# A nanobody against a basic, aromatic face of serine acetyltransferase

This site on serine acetyltransferase from Bacillota posed a mixed chemical problem. Its largely helical surface placed tryptophan, tyrosines and aliphatic side chains beside lysines and arginines, so a binder had to cover nonpolar groups without leaving nearby charges buried and unpaired. All structures and binding outcomes described here were computed predictions, and none came from an assay.

Target sequence: MTNIRSEKKLYFDSNAQYIKRKVTREHEYYIWKFQYYLRKEESASNILVQLWYRRKKNILGTKLGFMIPAGVFDSGLHIWHYGGIIVNGYAKVGKNCILHGDNCIGNNGMTLAAPKIGDNVDIGVGAKIIGDITIADNVKIGAGAVIVKSITTPGVTVIGIPGRVI

Starting nanobody (VHH): QVQLVESGGGLVQPGGSLRLSCAASGFPVSEFDMTWVRQAPGKGPEWIAVIFEEGISYRTDSTKGRFTISRDNAKNTLYLQMTSLKPEDTALYYCAKLGPEDADDPPDYRGPGTQVTVSS

Backbone model:
Amino acid sequence: MTNIRSEKKLYFDSNAQYIKRKVTREHEYYIWKFQYYLRKEESASNILVQLWYRRKKNILGTKLGFMIPAGVFDSGLHIWHYGGIIVNGYAKVGKNCILHGDNCIGNNGMTLAAPKIGDNVDIGVGAKIIGDITIADNVKIGAGAVIVKSITTPGVTVIGIPGRVI
Amino acid sequence: QVQLVESGGGLVQPGGSLRLSCAASGFPVSEFDMTWVRQAPGKGPEWIAVIFEEGISYRTDSTKGRFTISRDNAKNTLYLQMTSLKPEDTALYYCAKLGPEDADDPPDYRGPGTQVTVSS
Repeated sequence: MTNIRSEKKLYFDSNAQYIKRKVTREHEYYIWKFQYYLRKEESASNILVQLWYRRKKNILGTKLGFMIPAGVFDSGLHIWHYGGIIVNGYAKVGKNCILHGDNCIGNNGMTLAAPKIGDNVDIGVGAKIIGDITIADNVKIGAGAVIVKSITTPGVTVIGIPGRVI
Repeated sequence: QVQLVESGGGLVQPGGSLRLSCAASGFPVSEFDMTWVRQAPGKGPEWIAVIFEEGISYRTDSTKGRFTISRDNAKNTLYLQMTSLKPEDTALYYCAKLGPEDADDPPDYRGPGTQVTVSS
């Protein structure tokens, strides 16, 4: 069960900051709002409530460039920037994932299988993770990296095209 | 100044029909998503139908297509047409104005409700 209150704290230091960012229409307010709708869609037991939050998520997602299905990300997701985030619904991502923006987590077009990503993975801006692959816990994926093979060693840093451990 | 007042409830026999009304004041119903919610004794609230600001509507499968939400923008009124009523439909029915695009839940405003009791 995701904790919406604890995730909100990833985006705002205080309620006063939240209100200020809402009033000035800052990007982190809208990114948080998208994630709020995502979590409300995931937890809704009534189908019409679920539909309403899914609709709100999709409307805002179109403005932000987010195609992120419910049920993929465990608790603690933190998205830093709007713009081009595309996630396949068959993907699974562990706790405390950081997405910096311009990311793809998807299948390779050959099968429906999509990445299984562990806990505390940091996905740099522009990075793509593609295919039926596994990413170990605590991996850092450098900006612009294209990951097409499993990374089985926890805690390593991966950079480049194709992604290689450094 | 935002107010929602439901009417049209009452005691009805199984198989009967009722039309619930929700008279809105202080805002135009055409500019907001609106919903009908029911709350049976000992149960939590259940959204049973929604009409979006653009006029498209959806309803829960639990009513098996027996309930229809609609609105009359000129009268600023939301309706719930109920047919083939069953004892399990017994509940307090209320309408709610859902918040604007960037508002949080729960619903912005809700009415006090109208009781529907289906029994022999």

Residues are numbered sequentially along each chain, not by an antibody scheme, and all substitutions were in the binder.

At the start, the binder's framework Trp47 lay against target Asn46, Leu48, Val49 and Trp52. From CDR2, Phe52 covered target Leu51, Trp52 and Arg55. Binder Asp33 and Glu54 paired with that arginine, while Leu98 and Asp105 in CDR3 met target Trp52 and Lys40, respectively.

## Y58F, R59I and D105E

The mutant combining Y58F, R59I and D105E ranked higher than the start and became the best design so far. Its contacts changed little: binder Phe58 still rested on target Leu51, Ile59 grazed Leu48 as the arginine had, and Glu105 kept the salt bridge to Lys40. Binder Ala103 gained a backbone hydrogen bond to target Lys33. The longer acid may have let CDR3 settle differently, but no substitution was isolated.

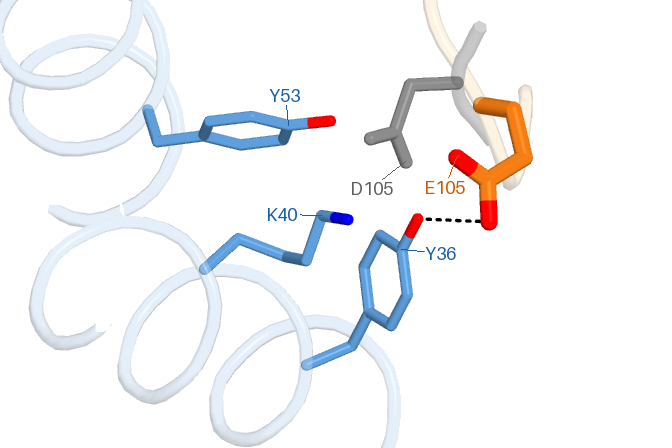
D105E, with the old side chain in gray, the new one in orange, and target Tyr36, Lys40 and Tyr53 in blue. These views use one predicted model apiece and draw its polar contacts as dashes; the description keeps to bonds found in a majority of the models.

## P100G and P107I

Adding P100G and P107I gave a mutant that ranked higher again, and both were carried forward. Where binder Pro100 had only brushed target Lys56, glycine made a backbone hydrogen bond to it. Position 107 had no lasting contact before or after. Binder Ala103 moved its backbone bond from target Lys33 to Tyr37, and binder Asp104 settled against Tyr36, although binder Asp33 and Trp47 lost their packing against Trp52. Removing the prolines plausibly freed the loop to follow the target's helices.

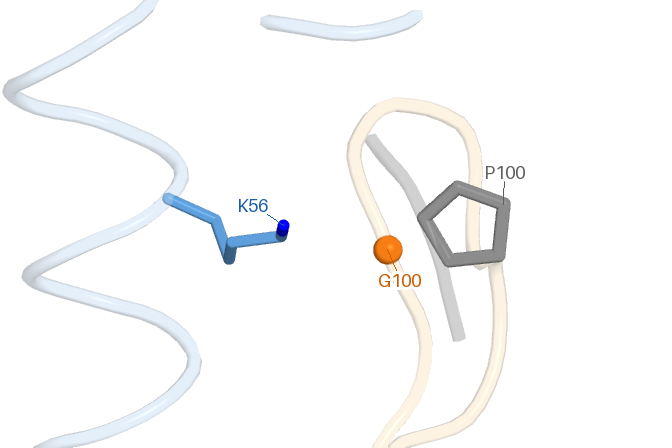
P100G beside target Lys56.

## E54D and A103W

With E54D and A103W, the design ranked lower than the best so far. The shorter acid still paired with target Arg55. Binder Trp103 kept the backbone bond to target Tyr37 but lost alanine's packing against Trp52, and binder Glu105 let go of Lys40 and Tyr53. The large indole may have displaced this stretch of CDR3.

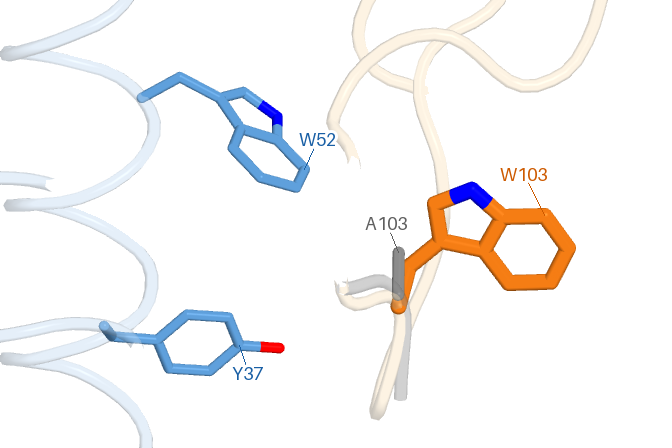
A103W with target Tyr37 and Trp52.

## L98F and E105D

The L98F and E105D mutant ranked far lower. Binder Phe98 packed against target Trp52, which leucine had scarcely reached. Binder Asp105, however, held only target Tyr53, losing glutamate's hydrogen bond to Tyr36 and salt bridge to Lys40. The backbone bond from binder Trp47 to target Asn46 also went, suggesting a disturbance beyond CDR3.

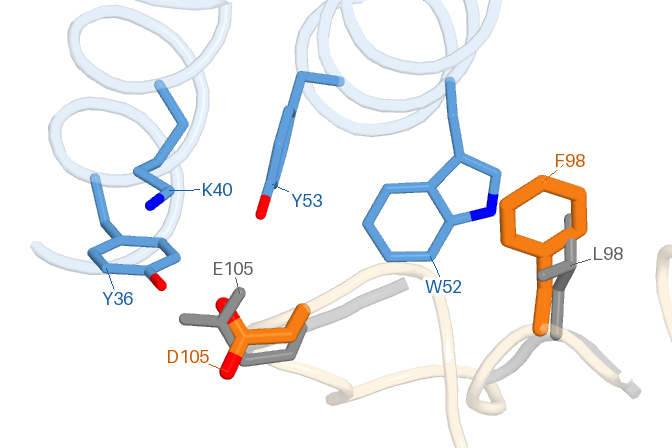
E105D and L98F among target Tyr36, Lys40, Trp52 and Tyr53.

## D33E and L98Y

Pairing D33E with L98Y also ranked far lower. Locally, both replaced marginal contacts with closer ones: binder Glu33 hydrogen-bonded to target Trp52 and paired with Arg55, while binder Tyr98 lay against Trp52. Elsewhere, binder Phe52 came off target Leu51, and binder Glu105 lost its bond to Tyr53. Extra bulk around the target's tryptophan may have pushed neighbouring contacts apart.

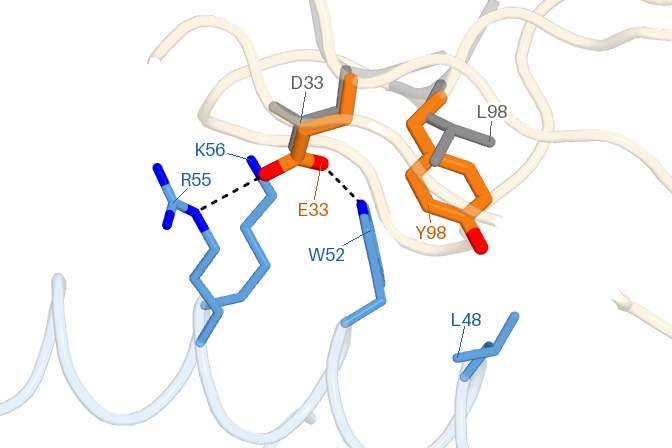
D33E and L98Y with target Leu48, Trp52, Arg55 and Lys56.

## L98H, D104M and E105M

The triple mutant L98H, D104M and E105M ranked far below the best design so far. Binder His98 gained packing against target Trp52. Binder Met104 stayed against target Lys33 and Tyr36 but could not replace aspartate's salt bridge to the lysine, and Met105 gave up the polar bonds to target Tyr36, Lys40 and Tyr53. Removing acids opposite lysines was a plausible cost, as was another ring at position 98.

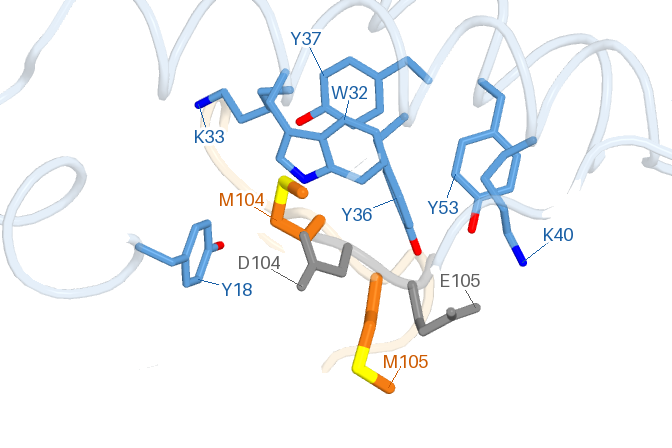
D104M and E105M with target residues including Lys33, Tyr36, Lys40 and Tyr53.

## E54Q and E105L

E54Q together with E105L ranked lower. Neutral Gln54 in the binder lost the salt bridge to target Arg55, and Leu105 merely skimmed the target's aromatic rings where glutamate had bonded to Tyr36, Lys40 and Tyr53. Binder Glu53 took over the pairing with Arg55, apparently without making up the difference.

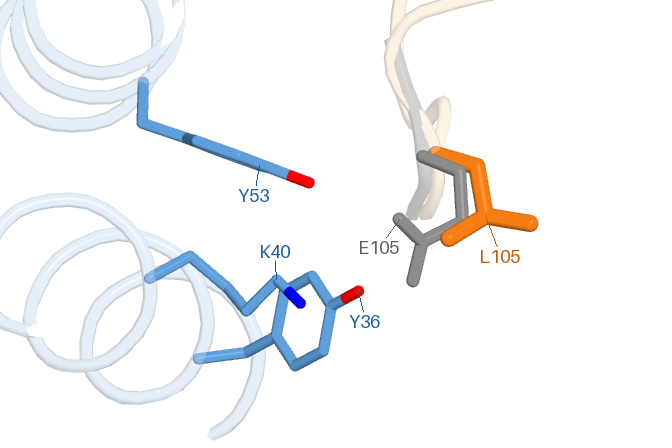
E105L facing target Tyr36, Lys40 and Tyr53.

## E54Q and A103I

When E54Q came with A103I, the mutant ranked far lower. Binder Gln54 now hydrogen-bonded to target Arg55, though without the charge pairing. Binder Ile103 lost alanine's backbone bond to target Tyr37 and its packing against Trp52, and the flanking Asp102 and Asp104 lost backbone bonds to target Lys33 and Tyr53. A bulky, β-branched residue probably fitted poorly where the main chain ran so close to the target.

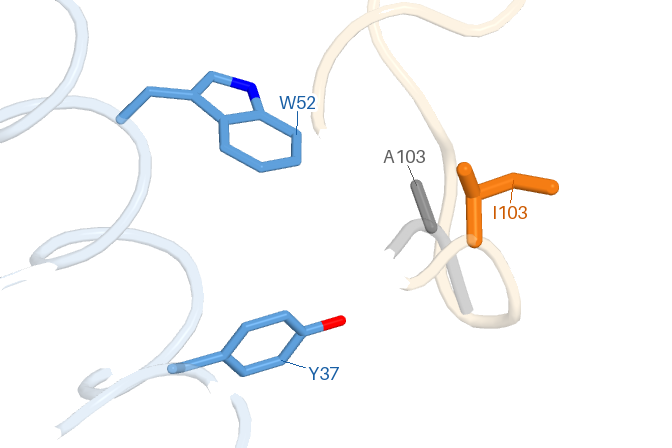
A103I beside target Tyr37 and Trp52.

## E54L, E101R and P106D

The combination of E54L, E101R and P106D ranked lower. Binder Leu54 lost touch with the target, leaving Arg55 to binder Glu53. Binder Arg101 made a backbone bond to target Tyr37 but brought positive charge near Lys63, a likely repulsion. Binder Asp106 preserved proline's packing against target Trp52 and Tyr53 and added a backbone bond to the latter, while binder Asp104 lost its own bond to that tyrosine.

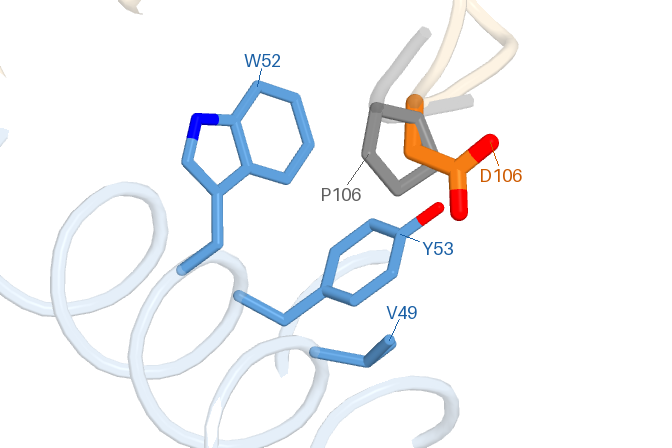
P106D with target Val49, Trp52 and Tyr53.

## F52E, D104W and P106I

A mutant carrying F52E, D104W and P106I ranked far lower. It could not be placed reliably on the target, so its new contacts were unknown. The substitutions removed the ring that had covered target Leu51 and Arg55, the acid paired with Lys33, and the proline lying against Trp52 and Tyr53. Any of these losses could have mattered.

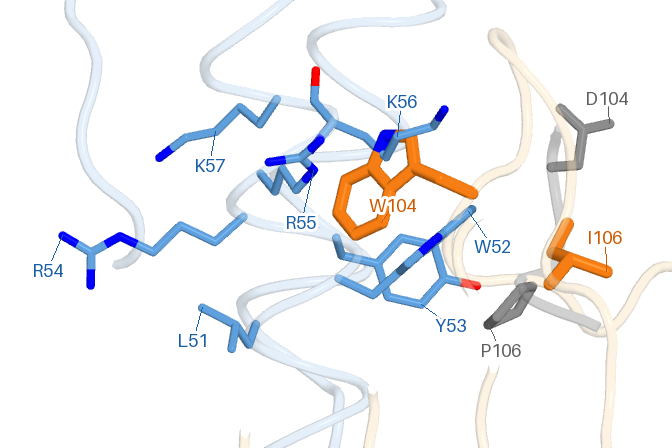
D104W and P106I, laid onto the earlier design's pose, with target Leu51 through Lys57.

## F52Y and G99I

F52Y with G99I likewise ranked far lower, and no trustworthy arrangement of the complex emerged. Binder Phe52 had rested on target Leu51 and Arg55, and Gly99 had sat at the edge of target Trp52 and Lys56. The added hydroxyl or the branched side chain might have interfered, but there were no new contacts to judge by.

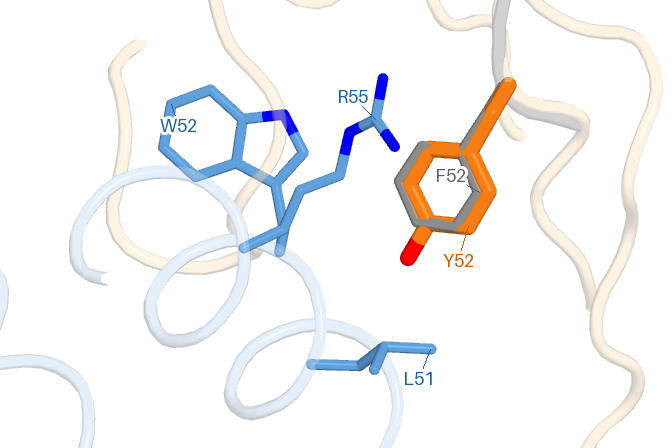
F52Y, superimposed on the earlier design's pose, with target Leu51, Trp52 and Arg55.

## S57T and G99A

The S57T and G99A mutant ranked about level with the best design so far and was not kept. Binder position 57 made no stable contact as either residue, and Ala99 grazed target Trp52 and Lys56 just as glycine had. There appeared to be room for a methyl group, but little for it to do.

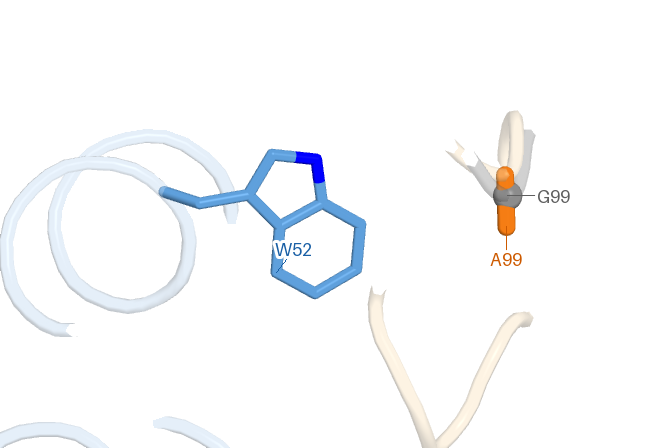
G99A next to target Trp52.

## E54R and G99D

Introducing E54R and G99D lowered the ranking. Binder Arg54 made no lasting contact, as might be expected when the partner of target Arg55 takes on the same charge. Binder Asp99 found no salt bridge with nearby target Lys56, and binder Gly100 and Asp102 lost their backbone bonds to Lys56 and Lys33. Simply adding an acid near a lysine did not produce a pair.

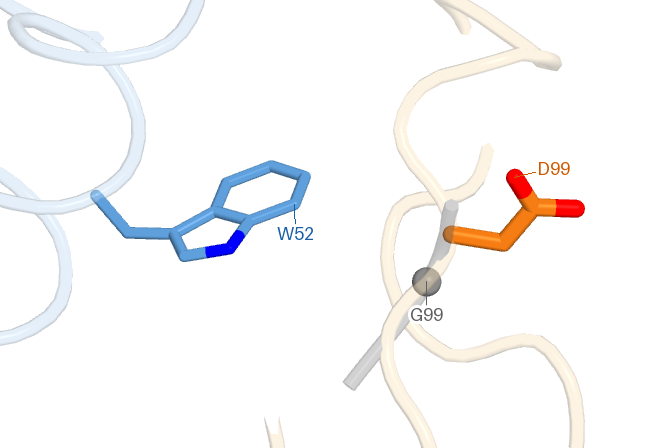
G99D next to target Trp52.

## I59R and E105Y

With I59R and E105Y, the ranking was essentially unchanged, and neither was carried forward. The binder's restored Arg59 brushed target Leu48. Binder Tyr105 only skimmed target Tyr36, Trp52 and Tyr53, giving up glutamate's hydrogen bonds and its salt bridge to Lys40. The contacts did not explain why this cost so little, but the result argued against that salt bridge being indispensable.

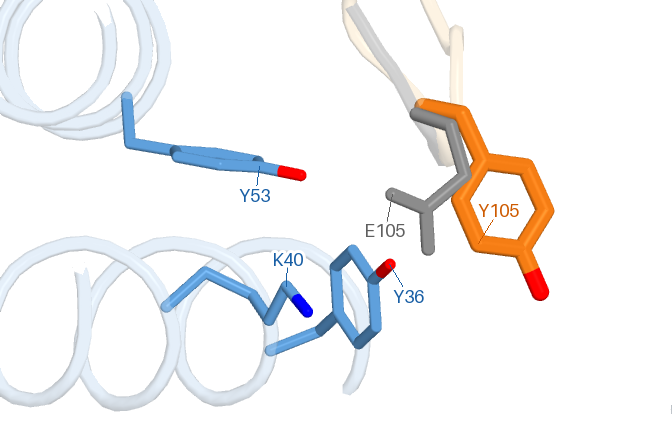
E105Y with target Tyr36, Lys40 and Tyr53.

## F52Y and G100D

The mutant with F52Y and G100D ranked lower. Binder Asp100 retained the backbone bond to target Lys56, so that bond did not require glycine. Binder Tyr52 stayed on target Arg55 but left Leu51. A more polar ring may have suited this nonpolar spot less well, although a cost from the aspartate could not be excluded.

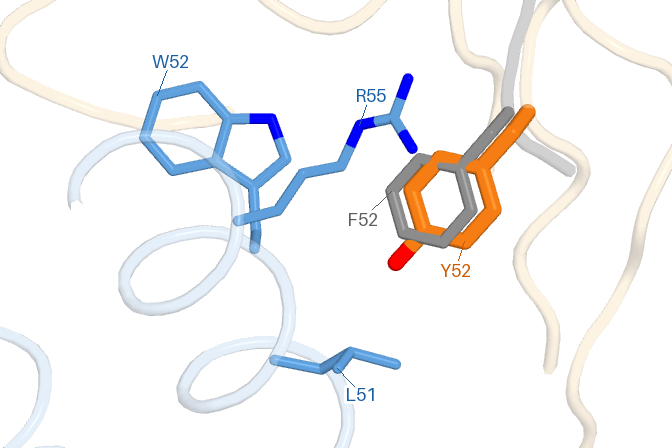
F52Y among target Leu51, Trp52 and Arg55.

## E53Q, G99Y and D102Y

Together, E53Q, G99Y and D102Y ranked about the same as the best design so far, which stayed in place. Binder Gln53 remained at the fringe of target Arg55, and Tyr99 gained a backbone bond to target Lys56. Binder Tyr102 exchanged aspartate's salt bridge to target Arg25 and backbone bond to Lys33 for packing against Tyr30, Lys33, Tyr37 and Leu60. The new packing may have roughly balanced the lost polar contacts.

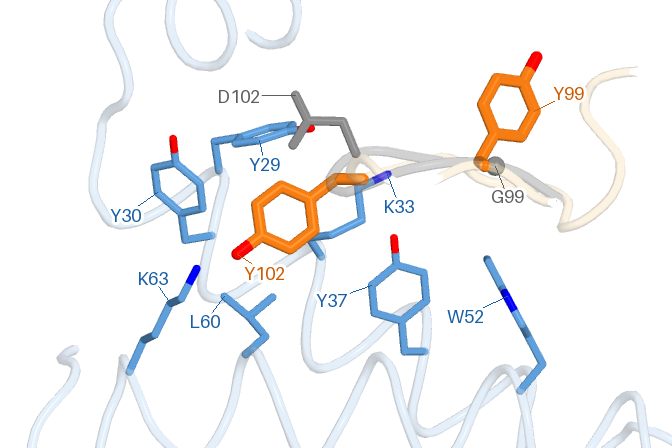
D102Y and G99Y with target residues including Tyr30, Lys33, Tyr37, Trp52 and Leu60.

## E53R and L98G

Combining E53R and L98G produced a mutant that ranked far lower and had no dependable placement on the target. Binder Glu53 and Leu98 had made only glancing contact with target Arg55 and Trp52, respectively. Repulsion between arginines, or loss of leucine's support at the base of CDR3, could have contributed, but both were conjecture.

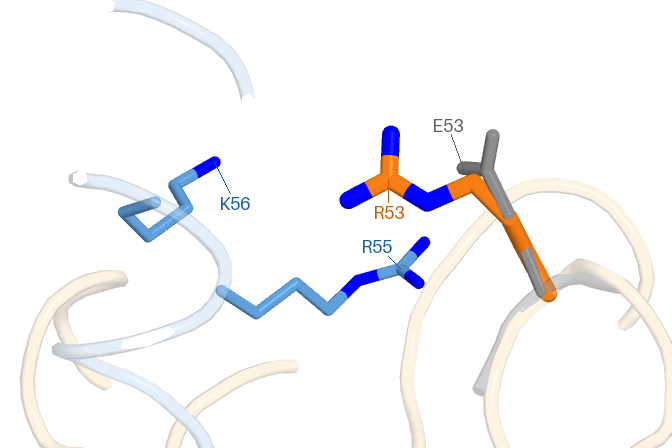
E53R, laid onto the earlier design's pose, near target Arg55 and Lys56.

## F58Y and A103S

F58Y and A103S left the ranking about where it was and were not adopted. Either ring at binder position 58 lay against target Leu51. Binder Ser103 made its backbone bond to target Lys33 instead of Tyr37 and came off Trp52, where binder Asp33 and Trp47 regained their packing. Neighbouring CDR3 backbone bonds were lost or rearranged, suggesting that a small residue allowed an alternative fit of similar quality.

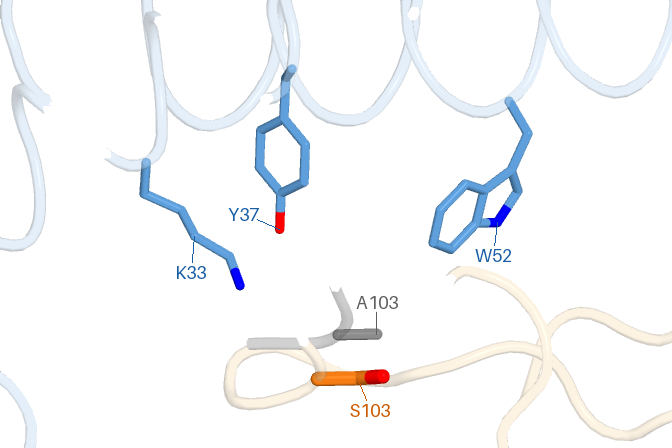
A103S with target Lys33, Tyr37 and Trp52.

## The design carrying Y58F, R59I, P100G, D105E and P107I

The best design overall was the second mutant, which carried Y58F, R59I, P100G, D105E and P107I. It ranked far higher than the start, and its interface was predicted with moderate confidence.

Final sequence: QVQLVESGGGLVQPGGSLRLSCAASGFPVSEFDMTWVRQAPGKGPEWIAVIFEEGISFITDSTKGRFTISRDNAKNTLYLQMTSLKPEDTALYYCAKLGGEDADEPIDYRGPGTQVTVSS

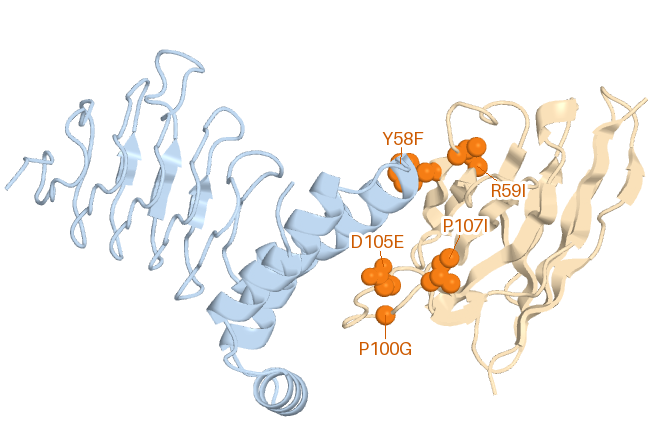
The whole final complex, with the target in pale blue, the binder in pale orange and the side chains that differ from the start as orange spheres.

## What this target wants from a binder

The predictions favored aromatic cover for the target's nonpolar patch, with binder Trp47 against Leu48 and Val49, and binder Phe52 and either phenylalanine or tyrosine at 58 against Leu51. They also favored glutamate at binder position 54, opposite target Arg55. Every mutant that changed binder position 52 or 54 ranked lower.

In CDR3, the favored loop had Gly100 and Ile107 in place of prolines and hydrogen-bonded to the target through its backbone. It kept a small residue at 103, Asp104 opposite target Lys33, and Pro106 against target Trp52 and Tyr53. Binder Asp102 and Glu105 paired with target Arg25 and Lys40, though tyrosine was tolerated at either position.

The predictions disfavored rings or glycine in place of binder Leu98, bulk at 103, methionine or leucine at 105, and arginine at 53, 54 or 101, close to the target's own positive charges. Because the substitutions always came in groups, these preferences remained inferences. Added local contacts often accompanied a lower ranking, so the predictions seemed to favor preserving the fit of the whole interface over enlarging any one part of it.